# Tuning a nanobody against a Bacillota acyl carrier protein

Target, an acyl carrier protein from Bacillota: MQEFFEIVRKILAEQLSRDESEITMESTFEELEADSIDIVEMIMALEDIYNLEFPEDDLEDYSNLGDLVKALYEYLQQVQK

Starting nanobody: EVQLVESGGGLVKPGGSLRLSCAASGFKFKISTMAWFRQAPGKEREFVSAIDFRGNTLYADSVKGRFTISRDNAKNSLYLQMNSLRAEDTAVYYCAAAKTYRLRPLGPEDVKYWGQGTLVTVSS

The predicted pose of the binder on its target:
């Protein structure tokens, strides 16, 4: 989990031109000024890193980063066993 | 409520052109990978073309160079310009929204929303 969140933090910081320290598990996409396209771009970047596709519909509808990160991590645990 | 409504189908002679439209509502069109499929009588529904949220396009080999997919996110609309039509292009054409954001050839199982279809007949 912790390593996965660090990867997410780096991707999002680069995409949004923010310092990594501004991004936490409690952050909202509204606070970060991220829209649905930004979220989809982040998800696709993660898919490229792990060479997989996340199966959940409406992943771009999350408002809270931590909730999205938890959902993605649970899927990673399932397929990496 | 999700709706995909196709229009622009009809009868055309070989070598002719048609432009199909698909009006979308009830989902986030601008981030979706959108596609056209077609189904000829007695055949399975087949992939024709797709366009992703970045505007990148993909075509089945049978239509490449003749068909052009495009989208207008302000109008929530998908288009298919069909040129140099052949008898083999006769089919019901379906607007489709894919499950994935990615641009790739799609099967029917990769589609989350379908339109009702519009008939294109290419005949002398």
């Amino acid at each position: 989990m912790q390593e996965f969140f660090e990867i997410v933090r780096k991707i999002l910081a680069e995409q949004l031109s923010r310092d990594e320290s501004e991004i936490t598990m409690e952050s909202t996409f509204e606070e970060l000024e991220a829209d649905s396209i930004d979220i989809v771009e982040m998800i696709m970047a993660l898919e490229d890193i792990y060479n997989l596709e996340f199966p959940e519909d409406d992943l771009e509808d999350y408002s809270n980063l931590g909730d999205l990160v938890k959902a993605l991590y649970e899927y990673l645990q399932q397929v990496q066993k | 409520e999700v709706q995909l409504v196709e229009s622009g189908g009809g009868l055309v002679k070989p070598g002719g052109s048609l432009r199909l439209s698909c009006a979308a509502s009830g989902f986030k069109f601008k981030i979706s990978t959108m596609a056209w499929f077609r189904q000829a009588p007695g055949k399975e529904r087949e992939f024709v073309s797709a366009i992703d949220f970045r505007g990148n396009t993909l075509y089945a080999d049978s239509v490449k160079g003749r068909f052009t997919i495009s989208r207008d996110n302000a109008k929530n609309s998908l288009y298919l310009q069909m040129n140099s039509l052949r008898a083999e292009d006769t089919a019901v054409y379906y607007c489709a929204a894919a499950k994935t954001y990615r641009l790739r050839p799609l099967g029917p199982e990769d589609v989350k929303y379908w339109g009702q279809g519009t008939l294109v007949t290419v005949s002398s």

The site is a largely helical surface where the target's hydrophobic I37, V40 and M44 lie among acidic residues. The nanobody covers that patch with I31, F53 and Y101, while its K28, R54, R102 and R104 form salt bridges. Numbering is sequential along each chain, with no antibody scheme applied.

All structures and binding effects here are computed, so treat them as plausible estimates rather than measurements. Each mutant is built on, and compared with, the best design so far, called the reference.

## K99R

Checked in silico, K99R looks like an upgrade. The lysine in CDR3 has no stable partner, whereas arginine forms a salt bridge with target D57, perhaps through its longer reach. Nearby, binder T100 gains a hydrogen bond to target E53 and binder Y101 settles against target I43 and E60, although binder F53 leaves target I37. This mutant becomes the reference.

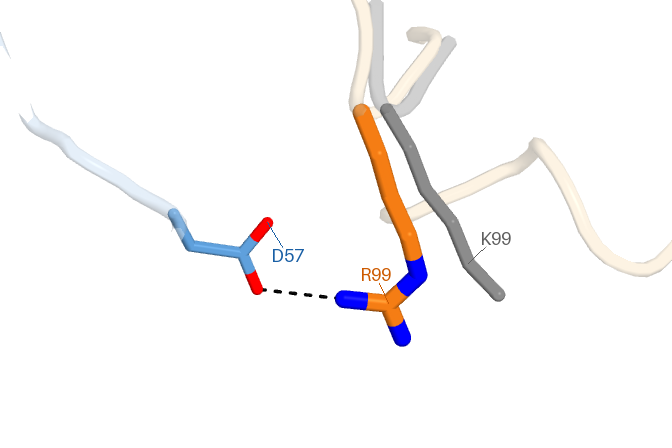
K99R beside target D57, with the old side chain gray, the new one orange and the target residue blue. These views use one predicted model apiece and draw its polar contacts as dashes; the discussion ignores those that don't recur across predictions.

## Y101F

Here's the deal with Y101F: it is predicted to bind worse. This CDR3 tyrosine lies against target V40, I43, M44 and E60, hydrogen bonding to the last. Phenylalanine keeps V40 and M44 and touches target E56, but loses I43 and E60. The hydroxyl probably helps anchor the ring.

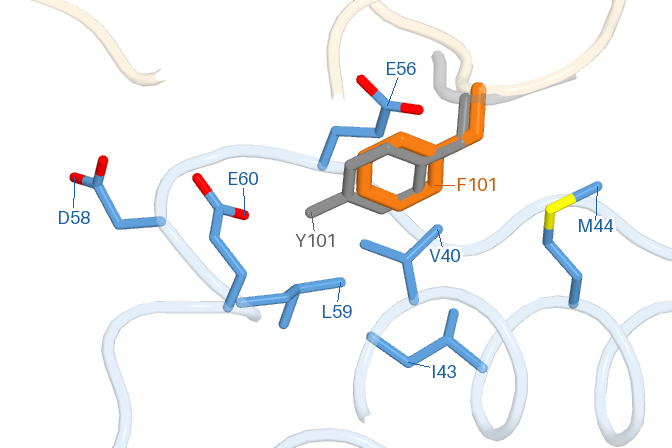
Y101F with target V40, I43, M44, E56 and E60.

## K30F, Y101R and K112R

Together, K30F, Y101R and K112R are a predicted loss for binding. In CDR1, F30 rests on target S36 and I37, where lysine only grazed S36. Binder R101 pairs with target E47 but keeps only V40 of the tyrosine's partners. In CDR3, R112 moves its salt bridge from target D58 to D57, which binder R99 loses. No single replacement can be blamed.

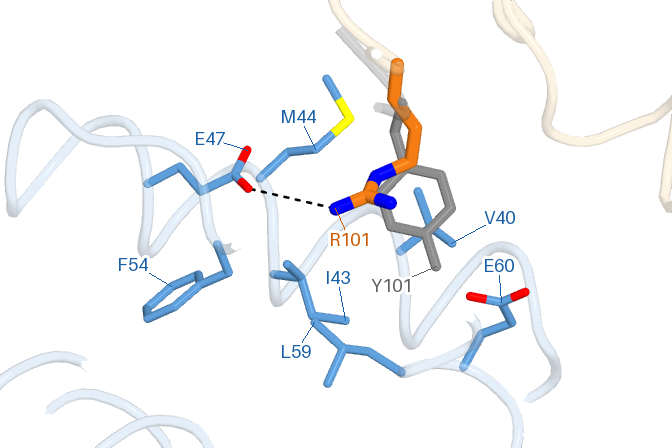
Y101R with target V40, I43, M44, E47 and E60.

## R54I, R99H and R104Q

After R54I, R99H and R104Q, modelled binding deteriorates sharply. These arginines pair with target E41, D57 and E53, respectively. Removing so much positive charge probably hurts on an acidic surface, but the mutant cannot be placed reliably enough to read its contacts.

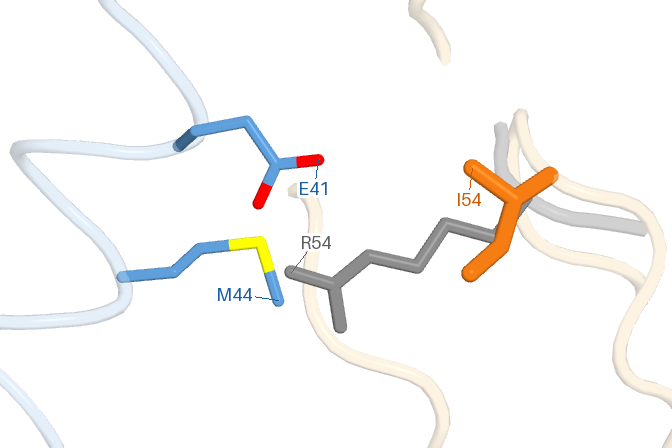
R54I, overlaid on the reference pose, with target E41 and M44.

## R54G

Versus the reference, R54G is computed to bind worse. Glycine gives up this CDR2 position's salt bridge to target E41, and neighboring binder F53 also loses touch with E41. The charge pair appears useful, and added loop flexibility may cost something too.

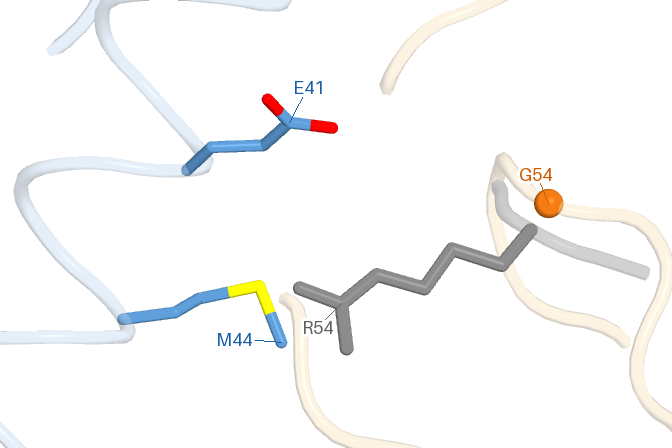
R54G with target E41 and M44.

## Y101R

The Y101R mutant is expected to bind less avidly than the reference. Arginine keeps target V40 and forms a salt bridge with E60, but leaves I43 and M44. Binder R99 and K112 lose their salt bridges, though K28 gains one. Extra charge apparently cannot replace the ring's packing.

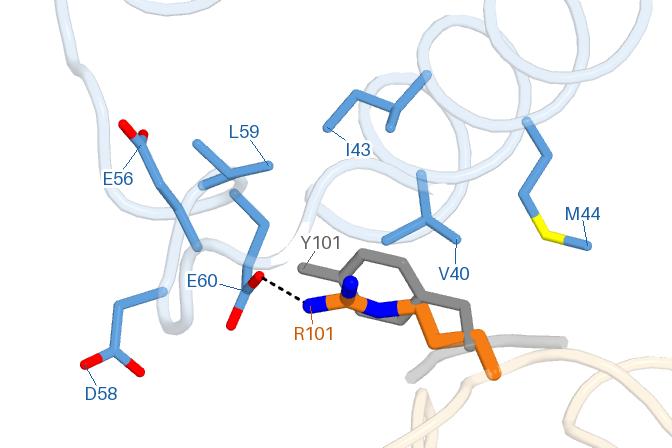
Y101R with target V40, I43, M44 and E60.

## S32H, N56I and T100S

In silico, the combination of S32H, N56I and T100S looks like a major downgrade. Binder S32 in CDR1 and N56 in CDR2 have no lasting target contacts, while T100 hydrogen bonds to target E53. The mutant has no trustworthy pose, so contacts do not explain the drop.

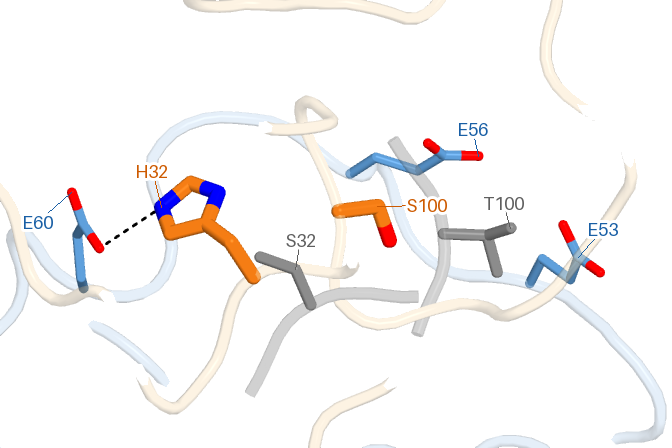
T100S and S32H with target E53, E56 and E60.

## R102K

The story with R102K is weaker predicted binding. This CDR3 arginine lies along target M44 and E53, hydrogen bonds to the M44 backbone, and pairs with both E47 and D48. Lysine touches E47 and E53 but keeps only the D48 salt bridge. Its single amine seemingly cannot span what a guanidinium group does.

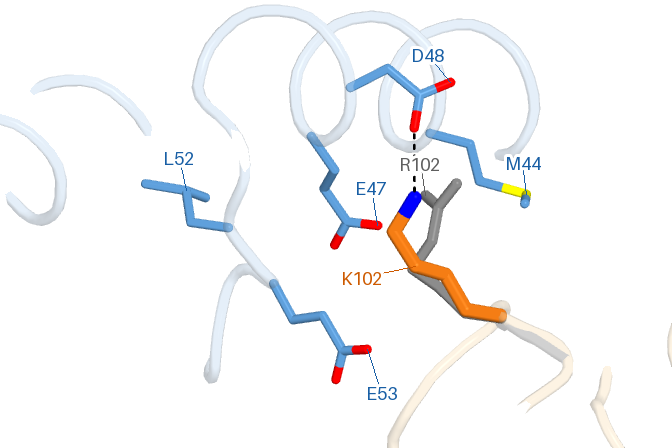
R102K with target M44, E47, D48 and E53.

## R102S

R102S is a large loss for computed binding. No dependable pose emerges, but serine is short and neutral, so it presumably cannot reproduce the arginine's bridges to target E47 and D48.

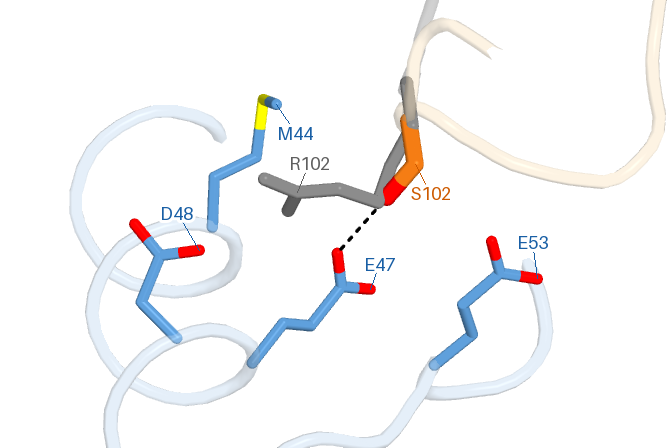
R102S with target M44, E47, D48 and E53.

## R102H

Predicted binding falls steeply after R102H. Histidine still lies against target M44 and E53, but a hydrogen bond to E47 replaces the salt bridges. Binder R99, T100 and Y101 also lose contacts, suggesting that the disturbance spreads along CDR3.

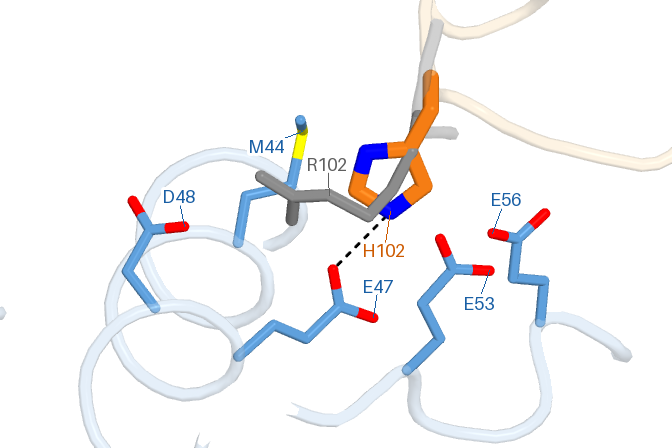
R102H with target M44, E47, D48 and E53.

## R102Y

Against the reference, R102Y binds far worse in the model. Like histidine, tyrosine touches target M44 and E53 and hydrogen bonds to E47, without salt bridges. Since lysine costs less than any neutral residue tried here, positive charge seems central.

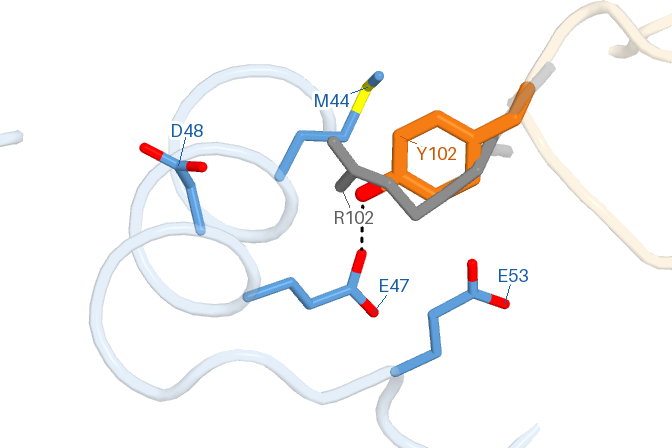
R102Y with target M44, E47, D48 and E53.

## I31L, F53K and R102D

The I31L, F53K and R102D mutant is expected to bind much less avidly. In the reference, I31 in CDR1 and F53 in CDR2 cover the target's hydrophobic patch. Aspartate at binder position 102 would plausibly repel target E47 and D48, but the pose is uncertain and the effects cannot be separated.

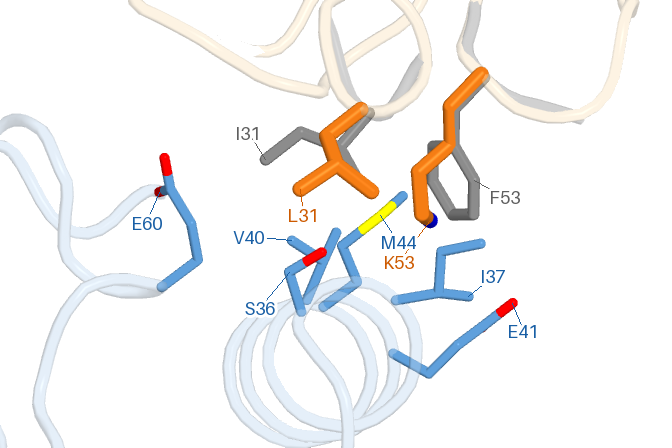
I31L and F53K, overlaid on the reference pose, with target I37, V40, E41 and M44.

## Y101M

Checked computationally, Y101M looks like a big step down. Methionine reaches target V40 and M44 but loses I43 and E60, and binder R102 slips off target E53. A flexible hydrophobic chain seems a poor substitute for a ring with a polar tip.

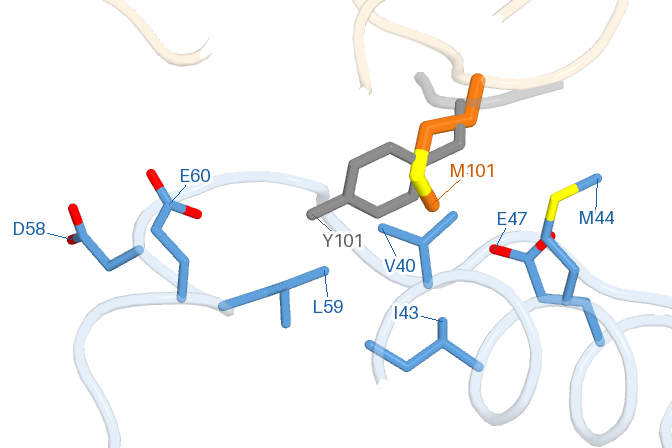
Y101M with target V40, I43, M44 and E60.

## T100A

With T100A, the prediction is poorer binding. Alanine lacks the hydroxyl for a hydrogen bond to target E53 and merely brushes it. Binder R102 and K112 also lose packing, so the threonine may help position CDR3.

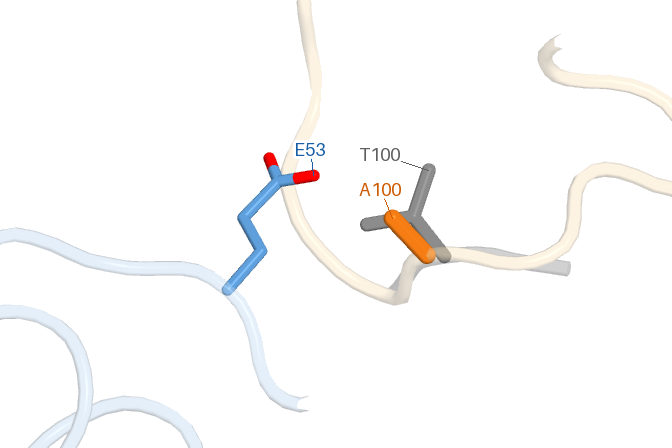
T100A with target E53.

## K30R

K30R is a predicted gain for binding. Where lysine only skims target S36, arginine forms a salt bridge with target D35 and leans on I37. A long, charged side chain plausibly suits this boundary between acidic and hydrophobic surface. K30R joins K99R in the reference.

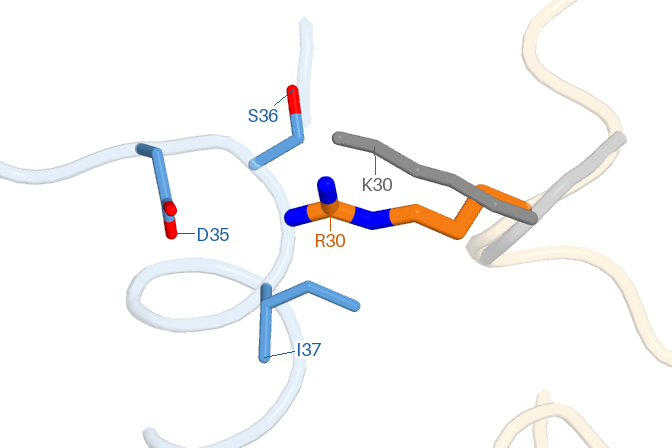
K30R with target D35, S36 and I37.

## R102K, revisited

Modelled binding declines when R102K is made in this reference. Lysine keeps the bridge to target D48 and finds the backbone of target L52, but again gives up M44 and the E47 salt bridge. The new hydrogen bond apparently does not compensate.

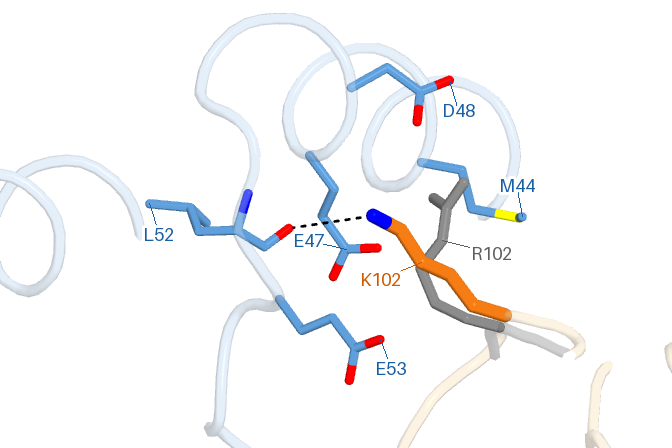
R102K with target M44, E47, D48 and L52.

## I31T, F53H and Y113H

Versus the reference, the I31T, F53H and Y113H mutant is predicted to bind better. Binder T31 retains isoleucine's packing against target S36, I37, V40 and E60 and adds a hydrogen bond to E60. Binder H53 keeps target M44, trades V40 for I37, and hydrogen bonds to E41. Position 113 in CDR3 has no persistent target contact before or after, while binder Y101 gains a hydrogen bond to the target's L59 backbone.

Adding polar bonds while preserving packing is a plausible explanation, though no replacement is tested alone. All three enter the reference.

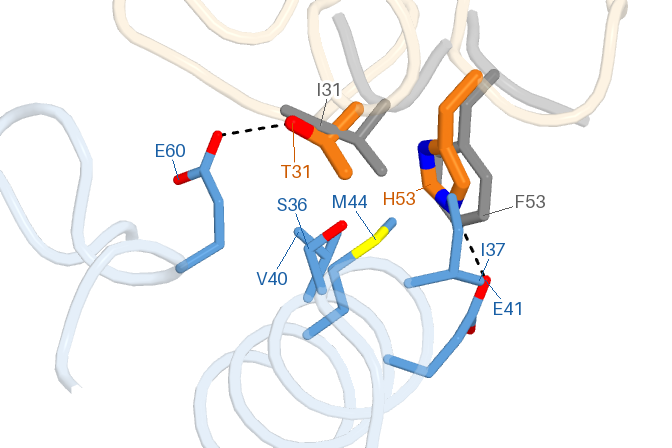
I31T and F53H with target S36, I37, V40, E41, M44 and E60.

## R30F, T31S and R99V

The R30F, T31S and R99V mutant is expected to bind far less avidly than the reference. Binder F30 keeps target I37 and adds S36. Binder S31 preserves the hydrogen bond to target E60 but loses I37 and V40, and V99 abandons target D57, only grazing P55. Lost packing and lost charge may both contribute.

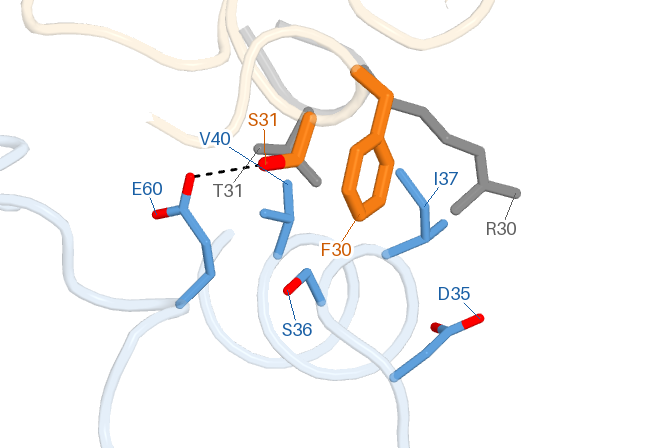
T31S and R30F with target S36, I37, V40 and E60.

## The resulting design and what the target wants

The best design overall carries K30R, I31T, F53H, K99R and Y113H: EVQLVESGGGLVKPGGSLRLSCAASGFKFRTSTMAWFRQAPGKEREFVSAIDHRGNTLYADSVKGRFTISRDNAKNSLYLQMNSLRAEDTAVYYCAAARTYRLRPLGPEDVKHWGQGTLVTVSS

It is predicted to bind far better than the start, with a confidently modelled interface. Binder R30 still rests on target I37 here, although its salt bridge to D35 is no longer seen.

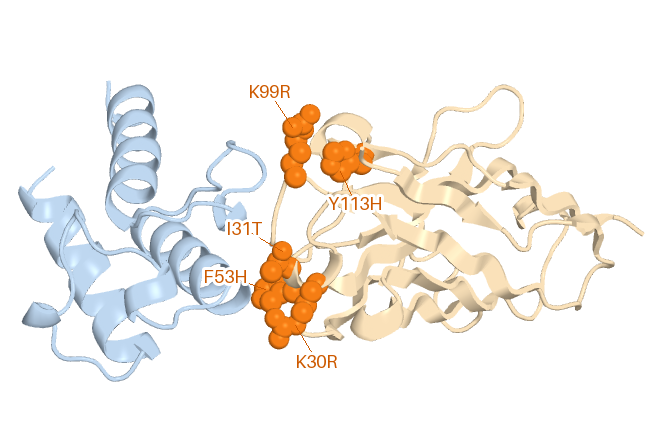
The final complex, with the target pale blue, the binder pale orange and side chains that differ from the start as orange spheres.

The predictions favor an interface centered on CDR3. Binder position 101 wants tyrosine, with its ring against target V40, I43 and M44 and a hydrogen bond to E60. Position 102 wants arginine, which engages target E47, D48 and the M44 backbone together.

Around that core, they favor binder R54 facing target E41, R99 facing D57 and T100 bonding to E53, with further salt bridges from binder K28, R104 and K112. Arginine suits position 30, and at 31 and 53 residues that both pack and hydrogen bond look good, at least in combination.

The predictions argue against stripping positive charge from these salt bridges or assuming that conservative replacements such as Y101F and R102K are free. Even on this acidic target, they also disfavor trading the central aromatic ring for another charge.